Target, the putative N-acetyltransferase YycN from Brevibacillus: MEIKMASKEDMTFLYEKTPQALQEGTLGYINVDFESIEEPIHKLLEKGAWYLVGKQNEQIVGWVLAGSITEQFTNKELGYIFELYVMPEWRGKGYAKPLMEGAIQRLKEQGYAEIRLNVYVANRAKALYEKLGFQERNVIMSLK

Starting binder, a nanobody (VHH) of 112 residues: EVQLVESGGGLVQAGGSLRLSCVASGITISGNLLAWYRQPPGNERDWVATIIDKITRYADSVKGRFTVSRDNAKNTLYLQMNSLEPEDTATYYCWDNKNRIWGQGTLVTVSS

In silico complex, binder last:
């Protein structure tokens, strides 16, 4: 699988798919429903979020949407992974790990000392993130 | 020099219309993800509309009233604003995502 920054030609496909991918994906940064996801995505893009794309035989296998957030208390810029998505036909073949590794490497090269993501506790992808070196930071608890 | 220059802002009565233009120089905007943002007085910049190829998307507050378009031959992005409301009062900026550049803005004032 070839991993590179999204080309101009890739952007149309990624932009079209991002709302659905955020809804289906493993990361919970954006609380998505169809009526509200468009503004958060555009805020991310205007603040410099970028796509890293994986391709196999010139087909898009999956991607990462990454960038930064401003930490509320410290005003520090932190690296952040907003979306990891693997196309359904490519799932279960180990492509998520190299996509995440590529995004982590690029965020480190951009100078972020810390990289964060948000994952639901029961999501199986949490094990992948732990193997990559992510550690739990905060837990959101609910009472019904 | 690479720049985006907005024009077409001004004072308009509620219910009126304006057409904004954003002319790019030093770059070609064809195929780029292009967007309009607006900054109301004393507030943060908010997303308004995006165009990439034939895909257009709009903030809920402007959907049905605003239309984004572009003319690749003129290297220009447009925003047609209809049924303007006082809440549409803001400085409007264009944004080219590929080049990470903003225009300098054009002020739109909608009076009641």
């Amino acid at each position: 699988m070839e991993i590179k920054m999204a080309s101009k030609e890739d952007m149309t496909f990624l932009y079209e798919k991002t709302p659905q991918a955020l809804q289906e994906g493993t990361l919970g940064y954006i609380n998505v429903d169809f009526e509200s996801i468009e503004e958060p995505i555009h805020k991310l893009l205007e603040k410099g979020a970028w796509y890293l794309v994986g391709k196999q035989n010139e087909q898009i296998v999956g991607w990462v949407l990454a960038g930064s957030i401003t930490e509320q208390f410290t005003n520090k810029e932190l690296g952040y992974i907003f979306e990891l998505y693997v196309m359904p036909e490519w799932r279960g073949k180990g492509y998520a790990k190299p996509l995440m590794e590529g995004a982590i490497q690029r965020l480190k090269e951009q100078g972020y000392a810390e990289i964060r993501l948000n994952v639901y506790v029961a999501n199986r992808a949490k094990a992948l993130y732990e193997k990559l070196g992510f550690q739990e930071r905060n837990v959101i608890m609910s009472l019904k | 020099e690479v720049q985006l220059v907005e024009s077409g802002g001004g004072l308009v009565q509620a219910g009126g219309s304006l057409r904004l233009s954003c002319v790019a120089s030093g770059i070609t905007i064809s195929g780029n993800l292009l967007a309009w943002y607006r900054q109301p007085p004393g507030n943060e910049r908010d997303w308004v509309a995006t165009i990439i190829d034939k895909i257009t998307r709009y903030a809920d507050s402007v959907k049905g009233r605003f239309t984004v378009s572009r003319d690749n031959a003129k290297n220009t992005l447009y925003l047609q604003m209809n049924s303007l409301e006082p809440e549409d009062t803001a400085t409007y900026y264009c944004w080219d995502n590929k080049n990470r550049i903003w225009g300098q803005g054009t002020l739109v004032t909608v009076s009641s």

The site is largely helical. One stretch of the target presents K8, M11, T12, Y15, E16 and P19, and another presents E38, E39, H42, K43, L45 and E46, followed by G48 in a loop. The starting nanobody meets the first mainly with CDR1 and CDR2, and the second mainly with CDR3 and framework residues Y37, W47 and W102. Numbering runs sequentially along each chain and follows no antibody scheme. All structures and effects described here come from a predictive model and may differ from real binding. Each step mutates the current lead, initially the starting binder, and is compared with it.

In step 1, the I52E+Y58K variant's predicted affinity sinks far below that of the current lead. No reliable binding pose emerges. In the lead, CDR2 residue I52 rests against the target's M11, T12 and Y15, whereas Y58 only grazes the target's E38. Burying a carboxylate on that mostly nonpolar patch is a plausible cost, although the two mutations are not separated.

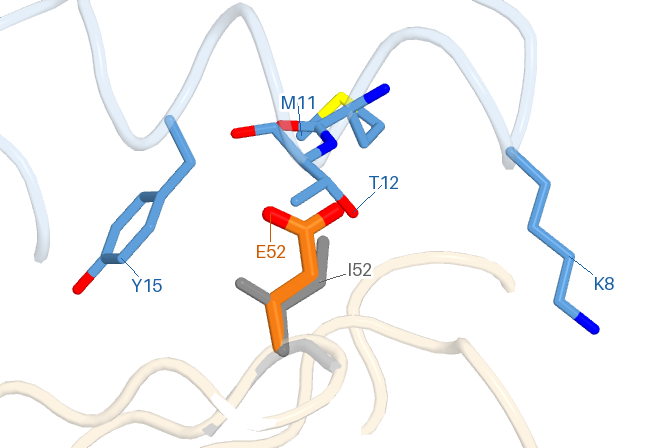
I52E overlaid on the lead's pose near target K8, M11, T12 and Y15, with the old side chain gray, the new one orange and target residues blue. The close-ups each come from a single predicted structure, whose polar contacts are dashed; the text counts only contacts that most of the models share.

According to the structural model, D53S+R57Y in step 2 greatly decreases binding. The variant has no dependable pose. Both positions lie in CDR2, where D53 hydrogen bonds to the target's T12, and R57 lies along the target's Y15, P19 and E38 while hydrogen bonding to the backbone of Y15 and E16. Tyrosine lacks arginine's positive charge and multiple hydrogen bond donors, which may matter beside this acidic surface.

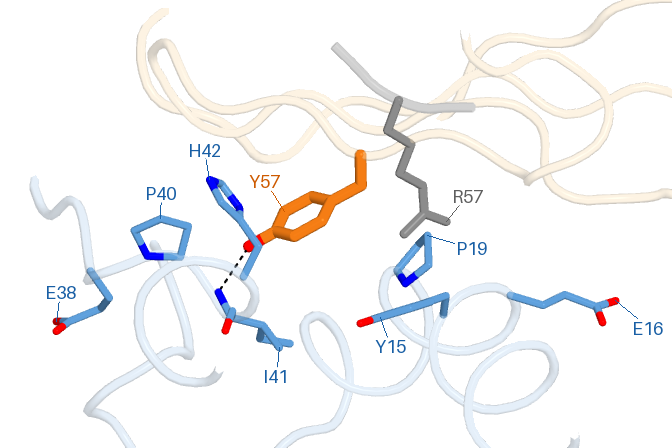
R57Y with target Y15, E16, P19, E38 and H42.

Owing to S30R+G31A+I55T+R100N in step 3, the predicted complex weakens sharply. The model cannot place this binder with confidence. The mutations alter both ends of the interface: S30 and G31 in CDR1 sit by the target's K8, and R100 in CDR3 hydrogen bonds to the backbone of the target's G48. Between them, threonine offers less nonpolar surface than I55 to the target's Y15 and E16. No single cause can be assigned.

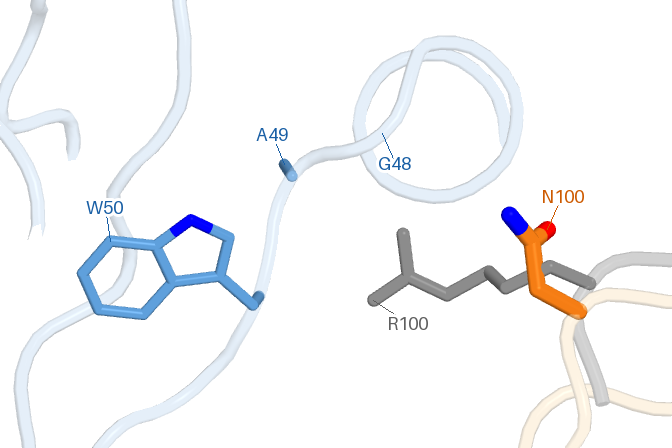
R100N with target G48, A49 and W50.

In step 4, the computed effect of S30I+G31I+D53N+R57S on binding is strongly detrimental. Again the pose is unresolved. Two branched hydrophobic residues enter CDR1 beside the target's charged K8, and the binder's contact with T12 changes from an acid to an amide. Serine is probably too short to replace the hydrogen bonds from R57 to the target backbone.

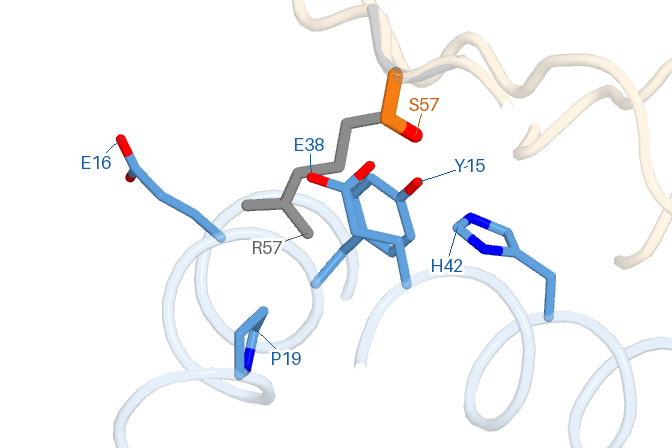
R57S overlaid on the lead's pose near target Y15, E16, P19 and E38.

Following N32D+A59K+W95Y+N97W in step 5, the target is expected to be bound far worse than by the current lead. No credible arrangement is found. Of the four binder residues, only W95 in CDR3 makes substantial contact, against the target's E46, and tyrosine offers a smaller ring there. N32, A59 and N97 are peripheral, so the contacts say little about their share of the loss.

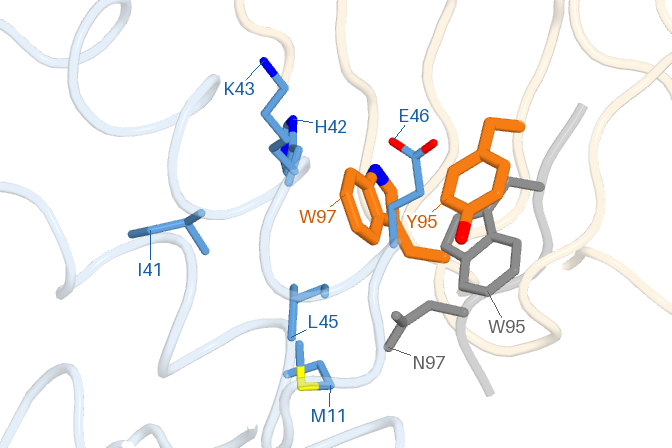
W95Y and N97W with target M11, H42, L45 and E46.

With G31F in step 6, affinity is predicted to decrease steeply. This mutation alone leaves the binder without a settled pose, although G31 only skims the target's K8. A large ring may crowd the edge of the interface or alter the shape of CDR1.

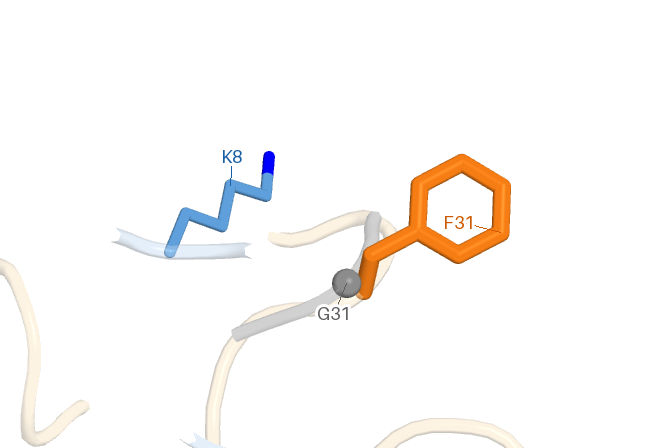
G31F overlaid on the lead's pose near target K8.

In step 7, the L33I+D53G+A59G+R100K variant's computed affinity falls far below the lead's. Its placement is uncertain. Isoleucine changes the shape of the CDR1 side chain touching the target's Y15, and lysine shortens the one reaching the target's G48. The two glycines remove side chains near the target's T12 and E39 and may loosen CDR2. Any of these could contribute.

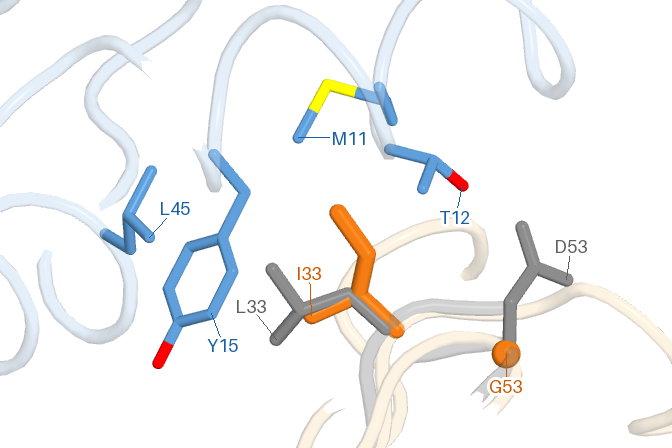
L33I and D53G overlaid on the lead's pose near target M11, T12, Y15 and L45.

According to the model, I52F in step 8 reduces binding severely. No trustworthy pose remains. Phenylalanine keeps the hydrophobic character that I52 presents to the target's M11, T12 and Y15, so hydrophobicity alone appears insufficient. The larger, flat side chain may fit poorly among the binder's present loop residues.

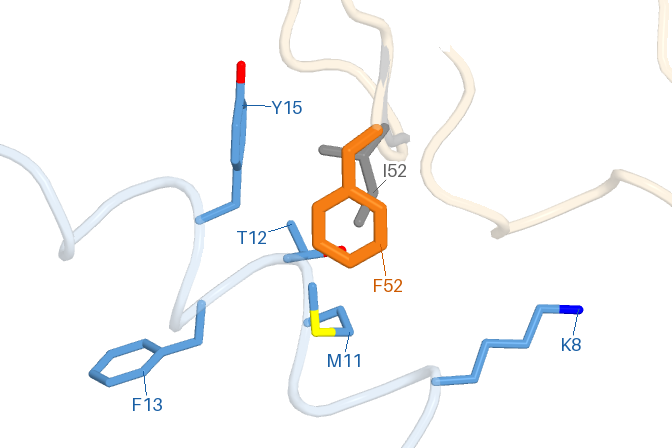
I52F overlaid on the lead's pose near target K8, M11, T12 and Y15.

With N97Y in step 9, the modelled complex becomes much weaker. The binder again lacks a well-defined position. N97 in CDR3 only brushes the target's M11 and L45, which an aromatic ring could in principle cover more fully. The contacts do not explain the loss.

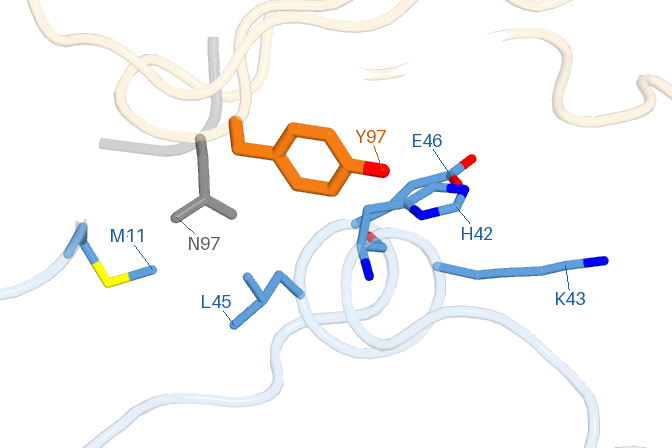
N97Y with target M11, H42, L45 and E46.

In step 10, the predicted effect of N32T+T50Q+R57V+Y58N is highly unfavorable. The pose is not resolved. In the lead, CDR2 residue T50 fits against the target's Y15 and H42 and hydrogen bonds to H42, an arrangement that the longer glutamine may disturb. Valine at binder position 57 cannot make arginine's side-chain hydrogen bonds. The other two mutations affect marginal contacts.

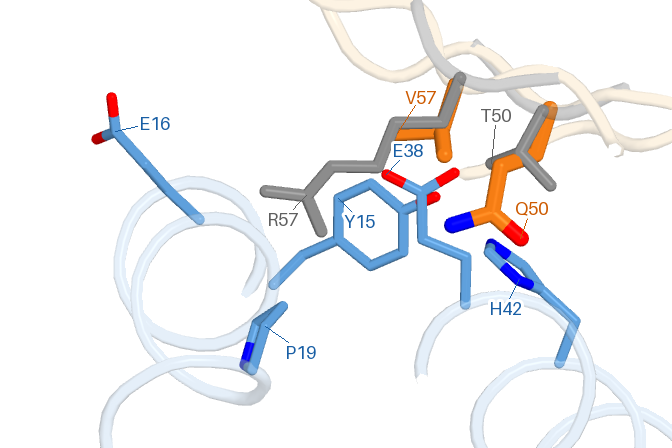
T50Q and R57V overlaid on the lead's pose near target Y15, E16, E38 and H42.

Following S30N+D53N+I55F+N97G in step 11, the target is predicted to be held much more weakly than by the lead. No convincing pose results. Phenylalanine adds bulk where the binder's I55 meets the target's Y15 and E16, while the other mutations alter residues facing K8, T12 and L45 of the target. Their individual effects cannot be distinguished.

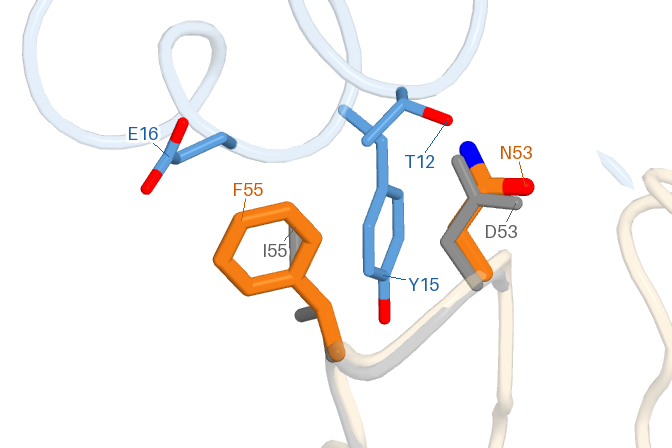
D53N and I55F overlaid on the lead's pose near target T12, Y15 and E16.

Given L33F+K98D in step 12, affinity for the target is expected to increase. Whereas L33 touches the target's Y15, F33 also reaches M11, H42 and L45, linking the two helical stretches. D98 in CDR3 remains at the fringe of the target's K8, but replaces a like charge with an opposite one. Fuller packing and better electrostatics are both plausible contributors, and neither is isolated. The binder's R100 gains a hydrogen bond to the target's L45 backbone, while S30 loses its bond to K8 and D53 loses its hold on T12. This variant becomes the current lead.

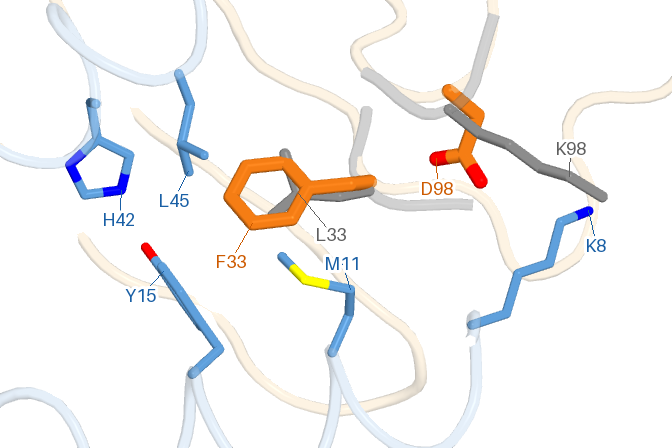
L33F and K98D with target K8, M11, Y15, H42 and L45.

In step 13, the R57A+R100H variant's affinity is predicted to drop far below the new lead's. It has no reliable pose. In the lead, R57 forms a salt bridge with the target's E38 and a hydrogen bond to the E16 backbone, and alanine can supply neither. Histidine may also fall short of the target's L45 backbone, which R100 reaches. Every variant lacking R57 has fared badly, though always with other mutations present.

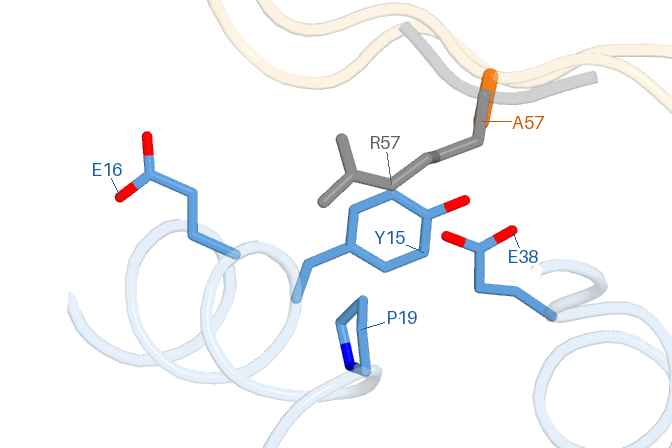
R57A with target Y15, E16, P19 and E38.

According to the structural model, N97Y in step 14 increases binding. The tyrosine ring lies against the target's M11 and L45, where asparagine barely reaches L45, and the binder's W95 also comes to rest on L45. This added nonpolar contact apparently outweighs the loss of the F33 contact with the target's H42, the loss of the R100 hydrogen bond, and the approach of binder D60 to the like-charged target E35. The salt bridge to the target's K43 passes from binder D46 to E44.

The same mutation is strongly unfavorable in step 9, so its predicted benefit depends on L33F, K98D or both. F33 touches the same two target residues and may help seat the ring. N97Y is carried forward into the current lead.

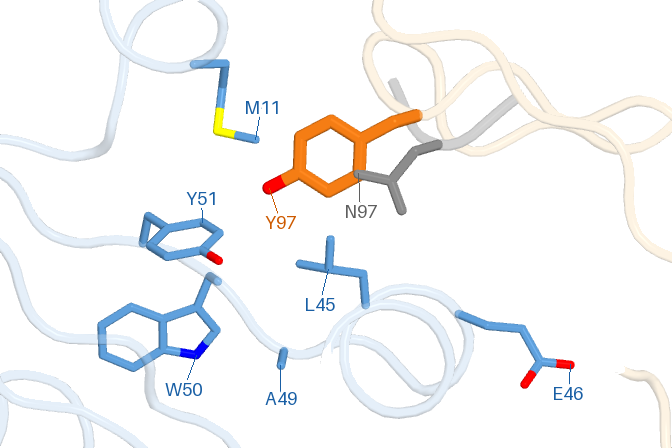
N97Y with target M11, L45, E46 and Y51.

Owing to G31D+I52F in step 15, the computed complex weakens greatly. F52 keeps contact with the target's M11 and T12 and reaches K8, but leaves Y15. D31, like the glycine before it, scarcely touches K8. Binder D46 and D98 gain salt bridges to the target's K43 and K8, respectively, yet these do not rescue the variant.

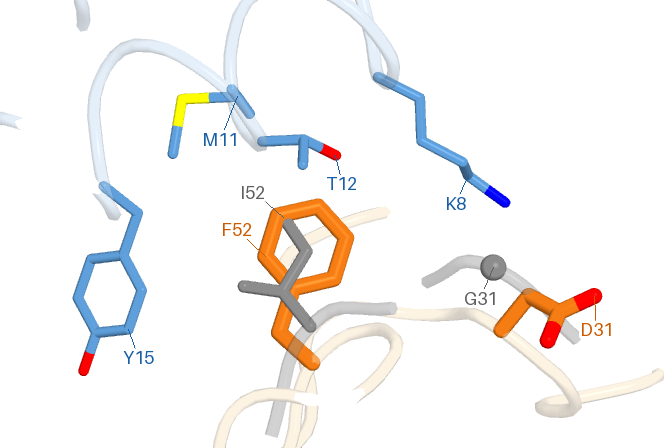
G31D and I52F with target K8, M11, T12 and Y15.

In step 16, the modelled effect of I52F alone is severely detrimental. Here F52 retains the target's M11, T12 and Y15 and adds K8, which also pairs with the binder's D98. The contacts do not account for this result. It does suggest that the loss in step 15 requires neither G31D nor the departure from Y15.

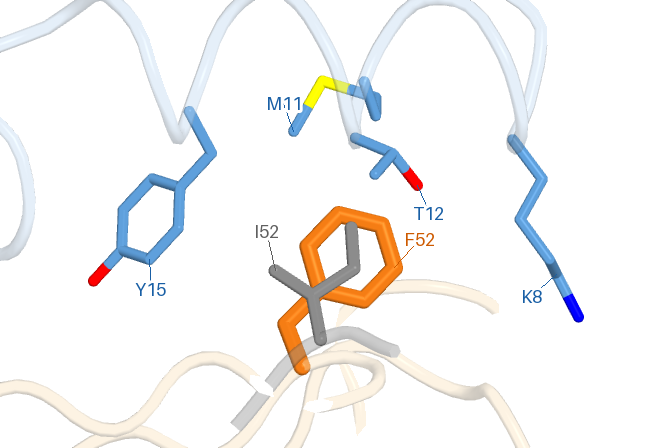
I52F with target K8, M11, T12 and Y15.

Following S30I+G31A+Y97W+R100Q in step 17, the target is predicted to be bound worse than by the current lead. W97 keeps the contact with the target's M11 but gives up L45, and binder positions 30, 31 and 100 lose their already faint contacts. New interactions, from binder D98 to target K8 and from the binder's R45 backbone to target K43, do not compensate. Tyrosine may suit the M11 and L45 patch better than tryptophan, although that mutation is not tested alone.

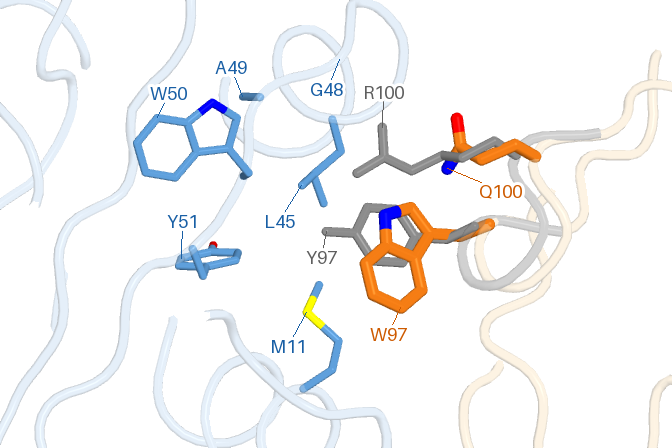
Y97W and R100Q with target M11, L45, G48 and A49.

With G31D+N32P+I52F+D53A in step 18, affinity is expected to increase. F52 covers the target's K8, M11, T12 and Y15, and A53 sits against T12, which D53 only grazes. The backbone of D31 hydrogen bonds to K8 as the bond from N32 disappears. Elsewhere, binder Y97 gains a hydrogen bond to the target's H42 backbone, T50 shifts from the target's Y15 to H42, and F33 loses M11. The K43 salt bridge returns to binder D46.

This variant differs from that of step 15 only by N32P+D53A, so one or both of these mutations reverse the predicted loss. Proline may constrain CDR1, and the small, uncharged alanine may help CDR2 accommodate the adjacent ring. All four mutations are kept.

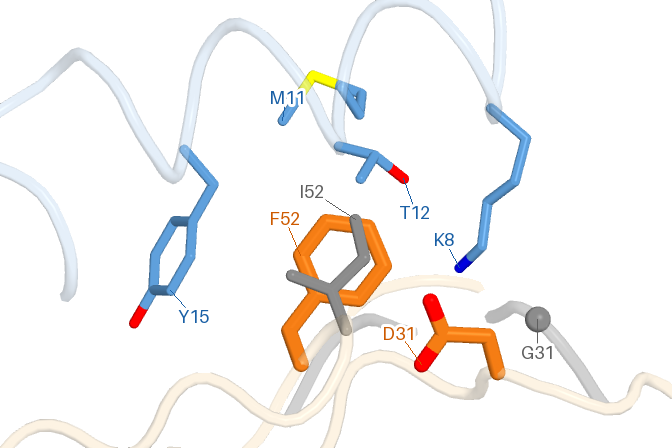
G31D and I52F with target K8, M11, T12 and Y15.

The best design overall is that of step 18, which carries G31D+N32P+L33F+I52F+D53A+N97Y+K98D. It has a confidently modelled interface and is predicted to bind far better than the starting nanobody.

Final sequence: EVQLVESGGGLVQAGGSLRLSCVASGITISDPFLAWYRQPPGNERDWVATIFAKITRYADSVKGRFTVSRDNAKNTLYLQMNSLEPEDTATYYCWDYDNRIWGQGTLVTVSS

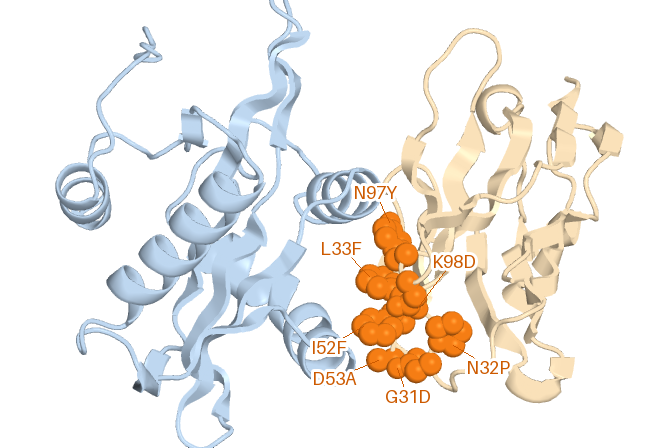
The whole final complex, with the target pale blue, the binder pale orange and side chains that differ from the start as orange spheres.

For this target, the predictions favor aromatic coverage of the surface formed by M11, Y15 and L45. Binder F33 spans Y15 and L45, Y97 lies against L45 and E46 while hydrogen bonding to the H42 backbone, and F52 covers the stretch from K8 to Y15. These rings depend on their surroundings: Y97 is favorable only after L33F+K98D, and F52 only in the design that also has P32 and A53.

Around this core, the favored design matches the target's charges, with binder R57 pairing with E38, D98 with K8 and D46 with K43. It keeps small T50 against the target's H42, aliphatic I55 against Y15 and E16, and R100 reaching the backbone of L45 and E46. Binder Y37, W95 and W102 surround the target's E46, and W47 covers E39 and H42.

The predictions argue against phenylalanine at binder position 31, at least in the starting binder, and against introducing it at 52 on its own. Replacing R57 or R100, or placing a charge at 52, also appears unfavorable, although that evidence comes only from combined mutations.